# Nanobody variants against a RelE/ParE family toxin

The target is a RelE/ParE family toxin from a type II toxin-antitoxin system of Bacteroidota. Its site combines an acidic helix, a strand with its adjoining loop, and a second helix rich in lysine.

Target sequence: MDEYRFRVDFLEEAKEFLSEQNEKTRKKILYNIWKARSINDKELFKKLQDEIWEFRTKYSGAYYRLFAFWNKEDNTDTVVIATHGLIKKTDKIPLSEIEHAEKLRKKYFNDKKKKK

Starting nanobody: QVQLVESGGGVVQPGRSLRLSCAASGFTIEYSRMGWYRQAPGKQRELVASIRGVLSDINYADSVKGRFTISRDNSKNTMYLQMNSLKPEDTAVYYCAKIPKVSPDGSAKYWGQGTQVTVSS

Computed backbone of the complex, before any changes:
Amino acid sequence: MDEYRFRVDFLEEAKEFLSEQNEKTRKKILYNIWKARSINDKELFKKLQDEIWEFRTKYSGAYYRLFAFWNKEDNTDTVVIATHGLIKKTDKIPLSEIEHAEKLRKKYFNDKKKKK
Amino acid sequence: QVQLVESGGGVVQPGRSLRLSCAASGFTIEYSRMGWYRQAPGKQRELVASIRGVLSDINYADSVKGRFTISRDNSKNTMYLQMNSLKPEDTAVYYCAKIPKVSPDGSAKYWGQGTQVTVSS
Repeated sequence: MDEYRFRVDFLEEAKEFLSEQNEKTRKKILYNIWKARSINDKELFKKLQDEIWEFRTKYSGAYYRLFAFWNKEDNTDTVVIATHGLIKKTDKIPLSEIEHAEKLRKKYFNDKKKKK
Repeated sequence: QVQLVESGGGVVQPGRSLRLSCAASGFTIEYSRMGWYRQAPGKQRELVASIRGVLSDINYADSVKGRFTISRDNSKNTMYLQMNSLKPEDTAVYYCAKIPKVSPDGSAKYWGQGTQVTVSS
């Protein structure tokens, strides 16, 4: 039986972004994330800058992004952590959004240390 | 089902203070980008202050830096704007807003009704 490439966890800002989308859009985004767990496809999931990656969805004329990073600290599972979402309105991702994802990444690992 | 209700506006003399409140429902302000905007007569609506997400990243317009303070109480799902050292040029209708990730849209559905602030002697 084939195993998926990684598990995906969502930080609160990513969950809030998804809740803001209508049902059809949210389902399409989640379907594409699920598909990226099975298929290595740069149109679905690719490296953006440094430690930050992006999940990609084109739907109904709009371009959706969820920023993410790898958590490889556990020997048993590889996890990708989705930080927050954006509907892309230009050809470029604003640097401020990448910086926001990096700050959320640092908080994630800091919070794990405090819990043990 | 997003609702935003501003309060705290009024008429004050220059140099005085006011505190605006924005009660939010239908979403969680802690996980959102929120802002205070203002619109003076004959002018375009402008962003005054914003606060973003769990990190509480704050930005101010240059015209209010050092005088205005944005904050929120996540347990009450409420955002505040403390306005000190008020000047006549601060006179405007003030709006709280949920700042969307998509521009230029959604602003009408993501705004409160506004609260008037008038600074005059």

Residues are numbered sequentially along each chain, not by an antibody scheme. All structures are modelled, and each effect comes from comparing predicted interfaces rather than from measurement.

## Tyr31Asn

Predicted affinity decreases sharply with Tyr31Asn. In the starting design, this CDR1 tyrosine lies against target Glu12, Glu13 and Glu16. Asparagine probably covers too little of that helix, and the variant cannot be placed reliably.

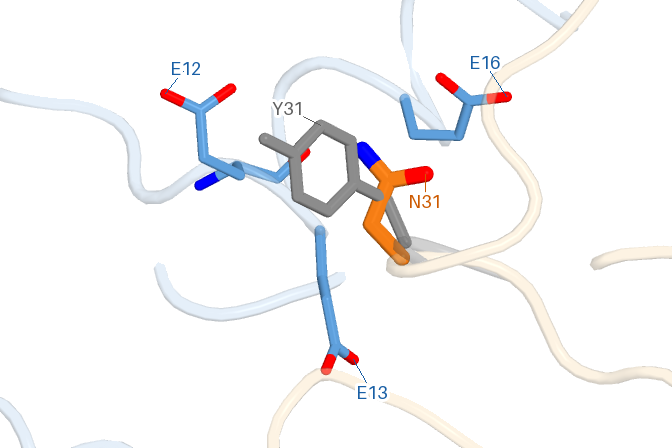
Tyr31Asn on the earlier pose, with the old side chain gray, the new one orange, and target Glu12, Glu13 and Glu16 blue. The close-ups each come from a single predicted structure, whose polar contacts are dashed; the text follows the consensus of the predictions, so the two can differ.

## Thr28Tyr and Val54His

Together, Thr28Tyr and Val54His are strongly disfavored by the calculation. Thr28 in CDR1 grazes target Glu16, while Val54 in CDR2 touches target Lys107 and hydrogen-bonds through its backbone to Glu13. Either larger ring might crowd the interface, but the resulting pose is too uncertain to tell.

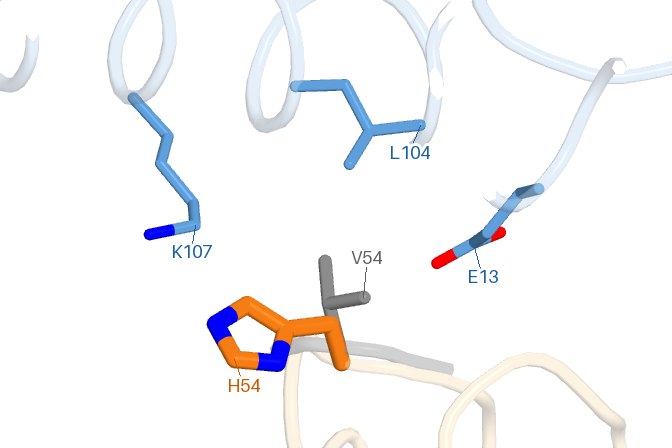
Val54His overlaid on the earlier pose, beside target Glu13, Leu104 and Lys107.

## Phe27Tyr and Leu55Tyr

With Phe27Tyr and Leu55Tyr, predicted affinity decreases greatly. Phe27 in CDR1 only brushes target Glu16, whereas Leu55 in CDR2 rests on target Lys103, Leu104 and Lys107. Bulk at 55 is a plausible problem, though neither mutation is isolated and no dependable pose emerges.

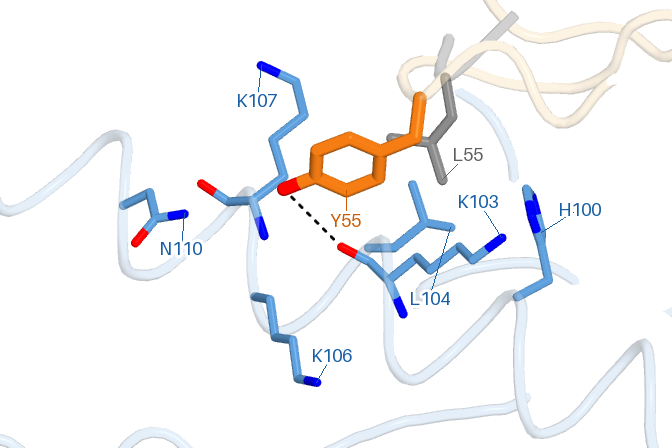
Leu55Tyr with target His100, Lys103, Leu104 and Lys107.

## Asp57Thr

Predicted affinity increases greatly with Asp57Thr, which becomes the running best. This CDR2 position gives up a salt bridge to target Lys103, and threonine makes no lasting contact. The gains appear in CDR3, where binder Lys101 pairs with target Glu20 and binder Ser103 meets target Pro94. Removing the charge may let the nanobody settle differently; the local contacts alone do not explain the result.

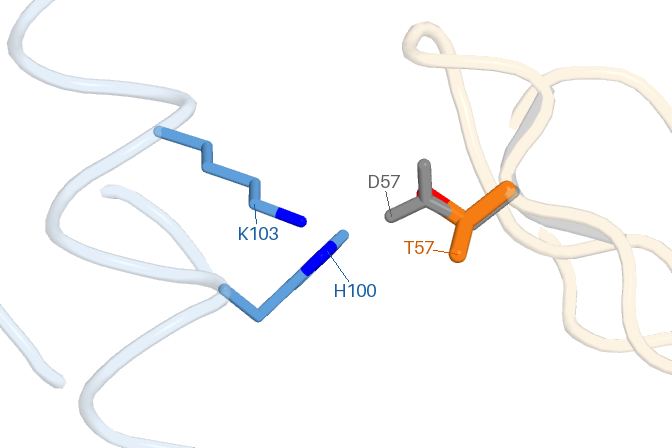
Asp57Thr near target His100 and Lys103.

## Leu55Val

Leu55Val is disfavored by the calculation. In the running best, leucine contacts target His100, Lys103 and Leu104. Valine touches Lys103 and Lys107 instead, and binder Thr57 gains a hydrogen bond to that same Lys103. The new bond apparently does not repay the shorter side chain's lost reach.

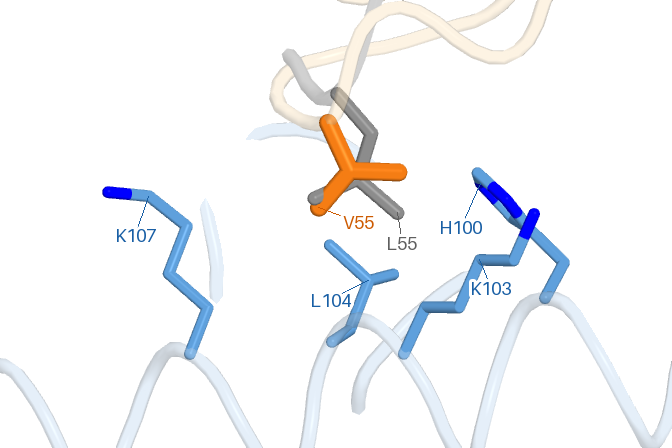
Leu55Val against target His100, Lys103, Leu104 and Lys107.

## Thr28Ala

Thr28Ala brings a large decrease in predicted affinity. Thr28 hydrogen-bonds through its backbone to target Glu16 in the running best. Alanine could in principle do the same, yet yields no trustworthy pose, so the threonine side chain may help shape CDR1.

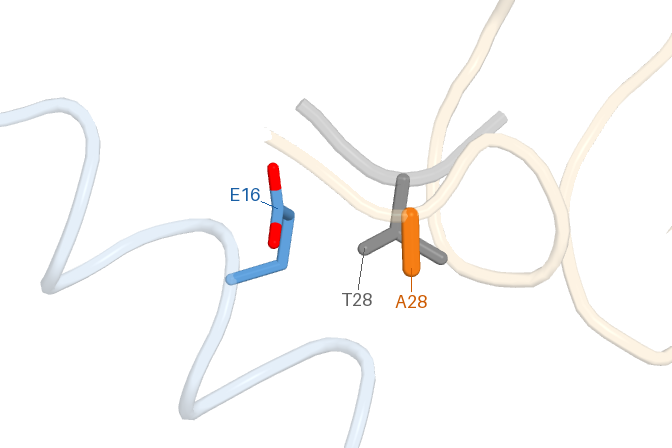
Thr28Ala beside target Glu16.

## Arg52His and Lys101Met

The calculation strongly disfavors Arg52His with Lys101Met. Arg52 in CDR2 forms a salt bridge with target Glu97 and leans on His100. Binder Lys101 pairs with target Glu20, touches Phe17 and bonds to the Ile87 backbone. The variant's placement is uncertain, plausibly because both positive charges are lost, but their effects cannot be separated.

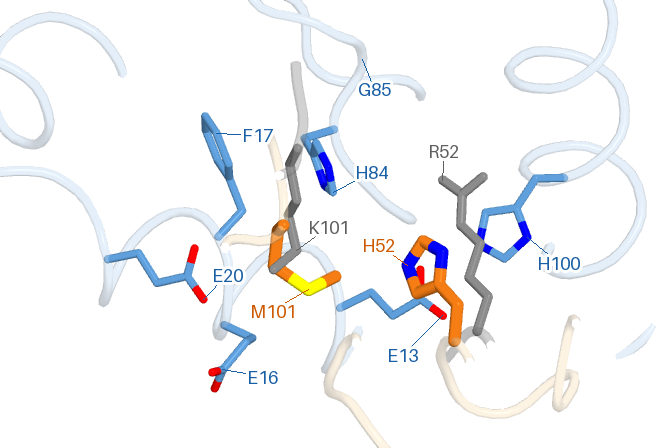
Arg52His and Lys101Met among target Phe17, Glu20 and His100.

## Thr28Gln

Predicted affinity decreases steeply with Thr28Gln. No reliable pose remains to show the backbone bond to target Glu16. Since glutamine is polar and fares poorly like alanine, threonine's compact, branched shape may be what matters.

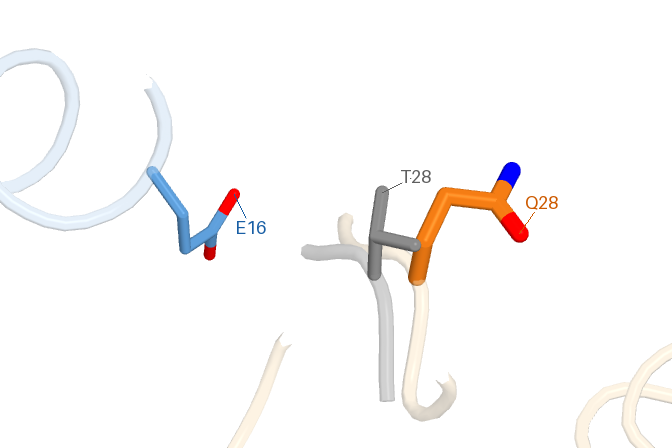
Thr28Gln next to target Glu16.

## Leu55His

Leu55His is heavily disfavored by the calculation. Leucine's fit against target His100, Lys103 and Leu104 gives way to an uncertain complex. A flat, polar ring probably suits this patch less well than an aliphatic side chain.

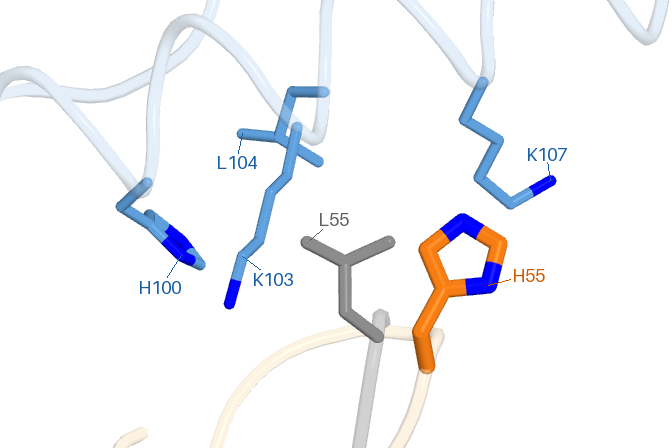
Leu55His on the earlier pose, with target His100, Lys103, Leu104 and Lys107.

## Leu55Gly

For Leu55Gly, predicted affinity decreases sharply. Glycine removes the side chain that meets the target's lysine-rich helix and may also loosen CDR2. The model finds no convincing arrangement.

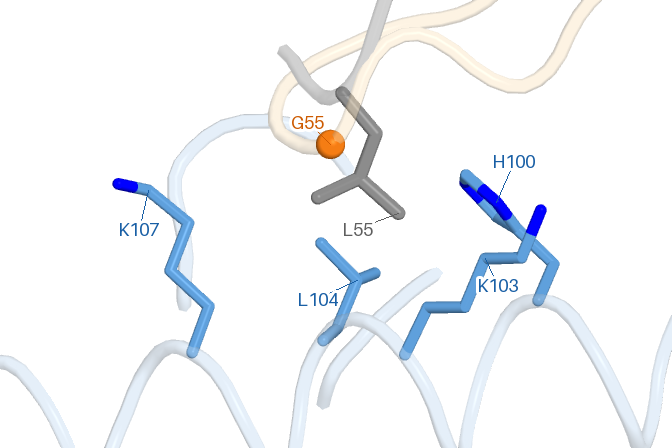
Leu55Gly facing target His100, Lys103, Leu104 and Lys107.

## Pro104Ala

Predicted affinity decreases with Pro104Ala. The CDR3 proline sits against target Lys89 and Thr90, while alanine merely skims target Tyr64 and Ile87. Binder Lys101 also loses its hold on target Phe17, Glu20 and Ile87, suggesting that proline's rigidity positions the wider loop.

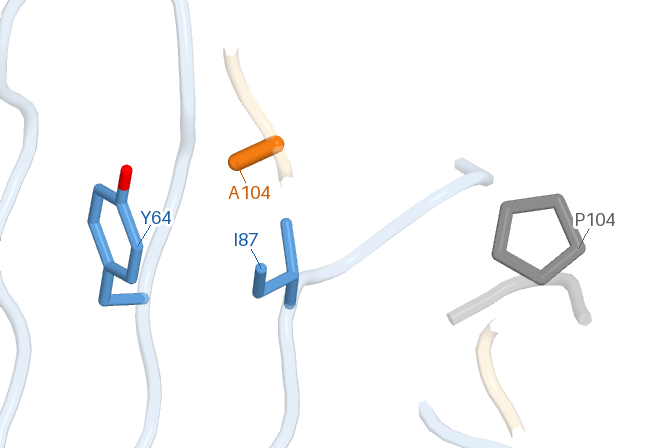
Pro104Ala near target Tyr64 and Ile87, with the old binder laid onto the new pose.

## Ser32Arg and Leu55Ile

Ser32Arg plus Leu55Ile is strongly disfavored by the calculation. Ser32 in CDR1 lightly touches target Glu16 and Glu20, where arginine would match in charge but may not fit. Isoleucine could also disturb leucine's packing around target Leu104. Without a credible pose, the cause stays open.

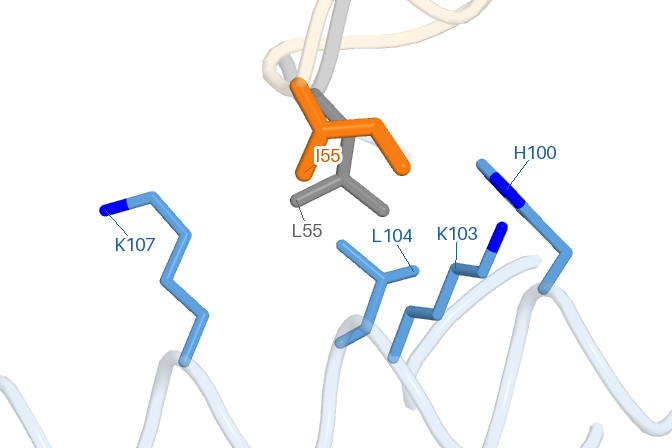
Leu55Ile on the earlier pose, beside target His100, Lys103, Leu104 and Lys107.

## Tyr31Phe and Ser103Asp

Combining Tyr31Phe and Ser103Asp greatly decreases predicted affinity. Phenylalanine keeps target Glu12 and Glu16 but loses Glu13. Aspartate retains serine's packing with target Leu86 and Pro94 and its backbone bonds to Ile87 and Lys89. Binder Arg33 loses its salt bridge to target Glu97, while binder Lys98 gains one to target Glu16. The missing hydroxyl, a charge beside nonpolar residues, or both could be responsible.

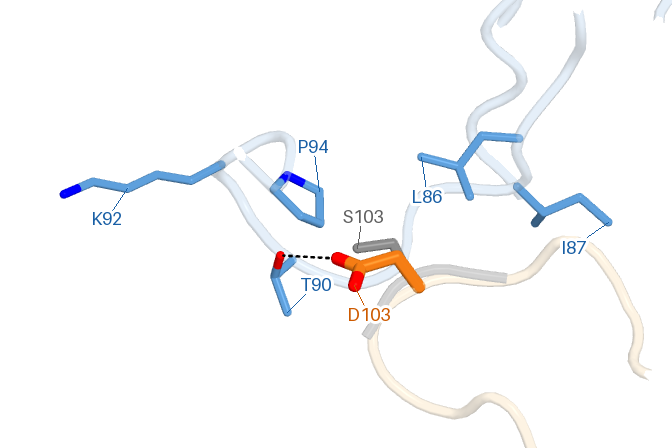
Ser103Asp with target Leu86, Ile87 and Pro94.

## Ser103Val

Ser103Val is favored by the calculation and joins Asp57Thr in the running best. Valine preserves the backbone bonds to target Ile87 and Lys89 and the contacts with Leu86 and Pro94, and adds target Lys88. A nonpolar, beta-branched residue likely suits both this surface and the strand-like pairing.

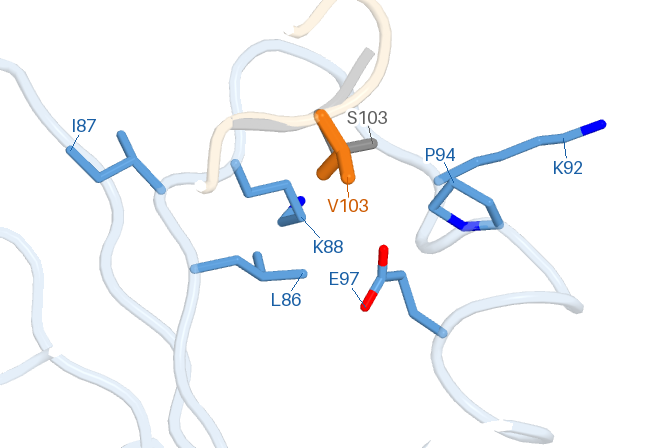
Ser103Val among target Leu86, Ile87, Lys88 and Pro94.

## Lys101Val

Predicted affinity is essentially unchanged by Lys101Val, and the running best keeps lysine. Valine retains the backbone bond to target Ile87 but trades Phe17 and the Glu20 salt bridge for Leu86. Binder Thr28 loses its bond to target Glu16. Binder Lys98 may compensate by pairing with that glutamate and resting against target Glu20.

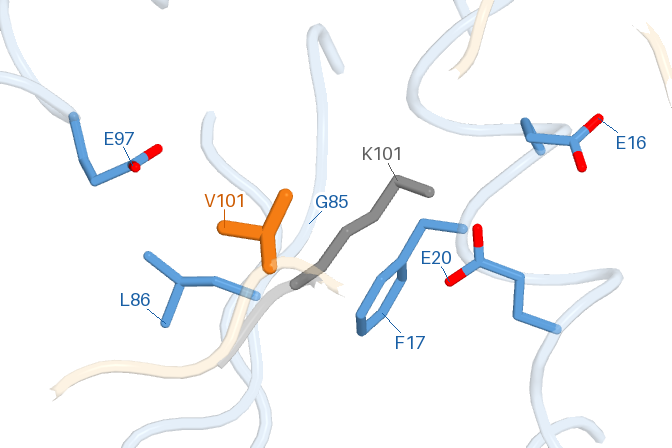
Lys101Val near target Glu16, Phe17, Glu20 and Leu86.

## Lys101Tyr

The calculation disfavors Lys101Tyr. Like valine, tyrosine keeps the bond to target Ile87 and exchanges Phe17 and Glu20 for Leu86, with the same shifts at binder Lys98 and Thr28. These contacts do not explain why it fares worse, though the ring may be harder to accommodate.

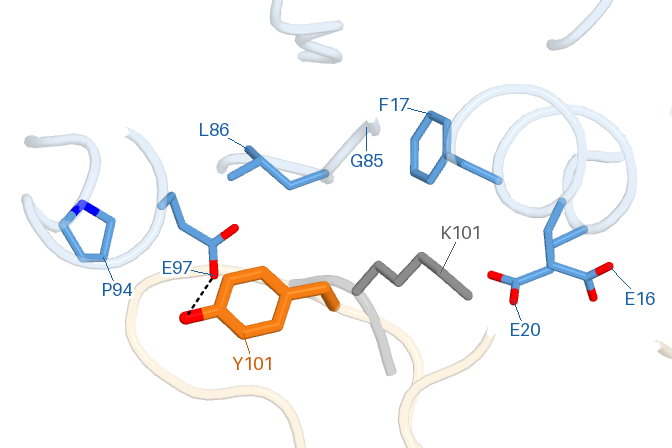
Lys101Tyr near target Phe17, Glu20, Leu86 and Pro94.

## Ser32Asn and Leu55Val

Predicted affinity increases with Ser32Asn and Leu55Val, and both are carried forward. Asn32 turns a glancing contact with target Glu16 into a hydrogen bond. Val55 touches target Lys103, Leu104 and Lys107, as leucine does in this background. Binder Thr57 gains a hydrogen bond to target Lys103, and binder Val54 and Lys101 add packing against target Glu13 and Glu20, respectively. Binder Val102 loses target Ile87.

Because Leu55Val alone is disfavored, Asn32 may supply the gain. However, it is never tested separately, and the background now includes Ser103Val.

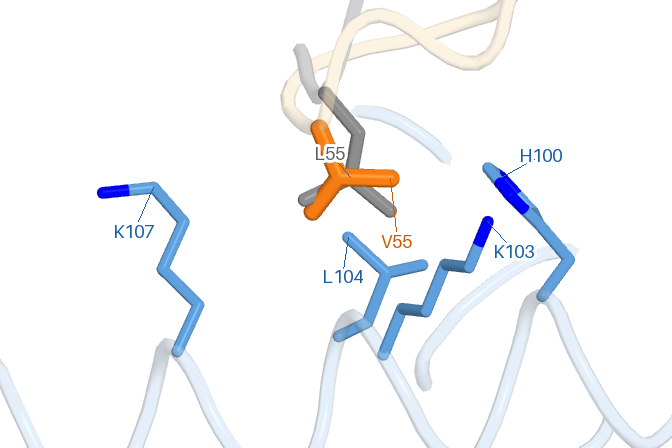
Leu55Val alongside target His100, Lys103, Leu104 and Lys107.

## The design with Ser32Asn, Leu55Val, Asp57Thr and Ser103Val

The best design overall carries these four mutations. Its predicted affinity is far above that of the start, and its interface is modelled with confidence.

Final sequence: QVQLVESGGGVVQPGRSLRLSCAASGFTIEYNRMGWYRQAPGKQRELVASIRGVVSTINYADSVKGRFTISRDNSKNTMYLQMNSLKPEDTAVYYCAKIPKVVPDGSAKYWGQGTQVTVSS

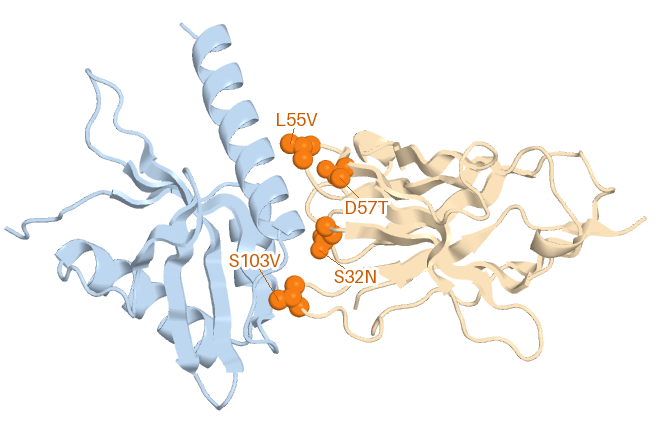
The final complex, with the target pale blue, the binder pale orange and the mutated side chains as orange spheres.

## What this target wants

Along the target's acidic helix, the predictions favor binder Thr28, Tyr31 and a modest hydrogen-bonding residue at 32, with Lys98 and Lys101 facing target Glu20. Position 101 also accepts valine, so its charge appears dispensable.

At the target's strand and loop, they favor backbone pairing through binder positions 101 and 103, a small nonpolar side chain at 103, and proline at 104.

On the lysine-rich helix, they favor binder Arg52 paired with target Glu97, valine at 54, and threonine over aspartate at 57, despite the lost salt bridge. Position 55 prefers leucine, with valine accepted in the final combination.

The calculations argue against Asn31, Ala28, Gln28, His55, Gly55, Tyr101 and Ala104 in the binder. Other disfavored residues, including Arg32, Ile55 and Asp103, appear only in paired mutations, so their individual costs remain uncertain.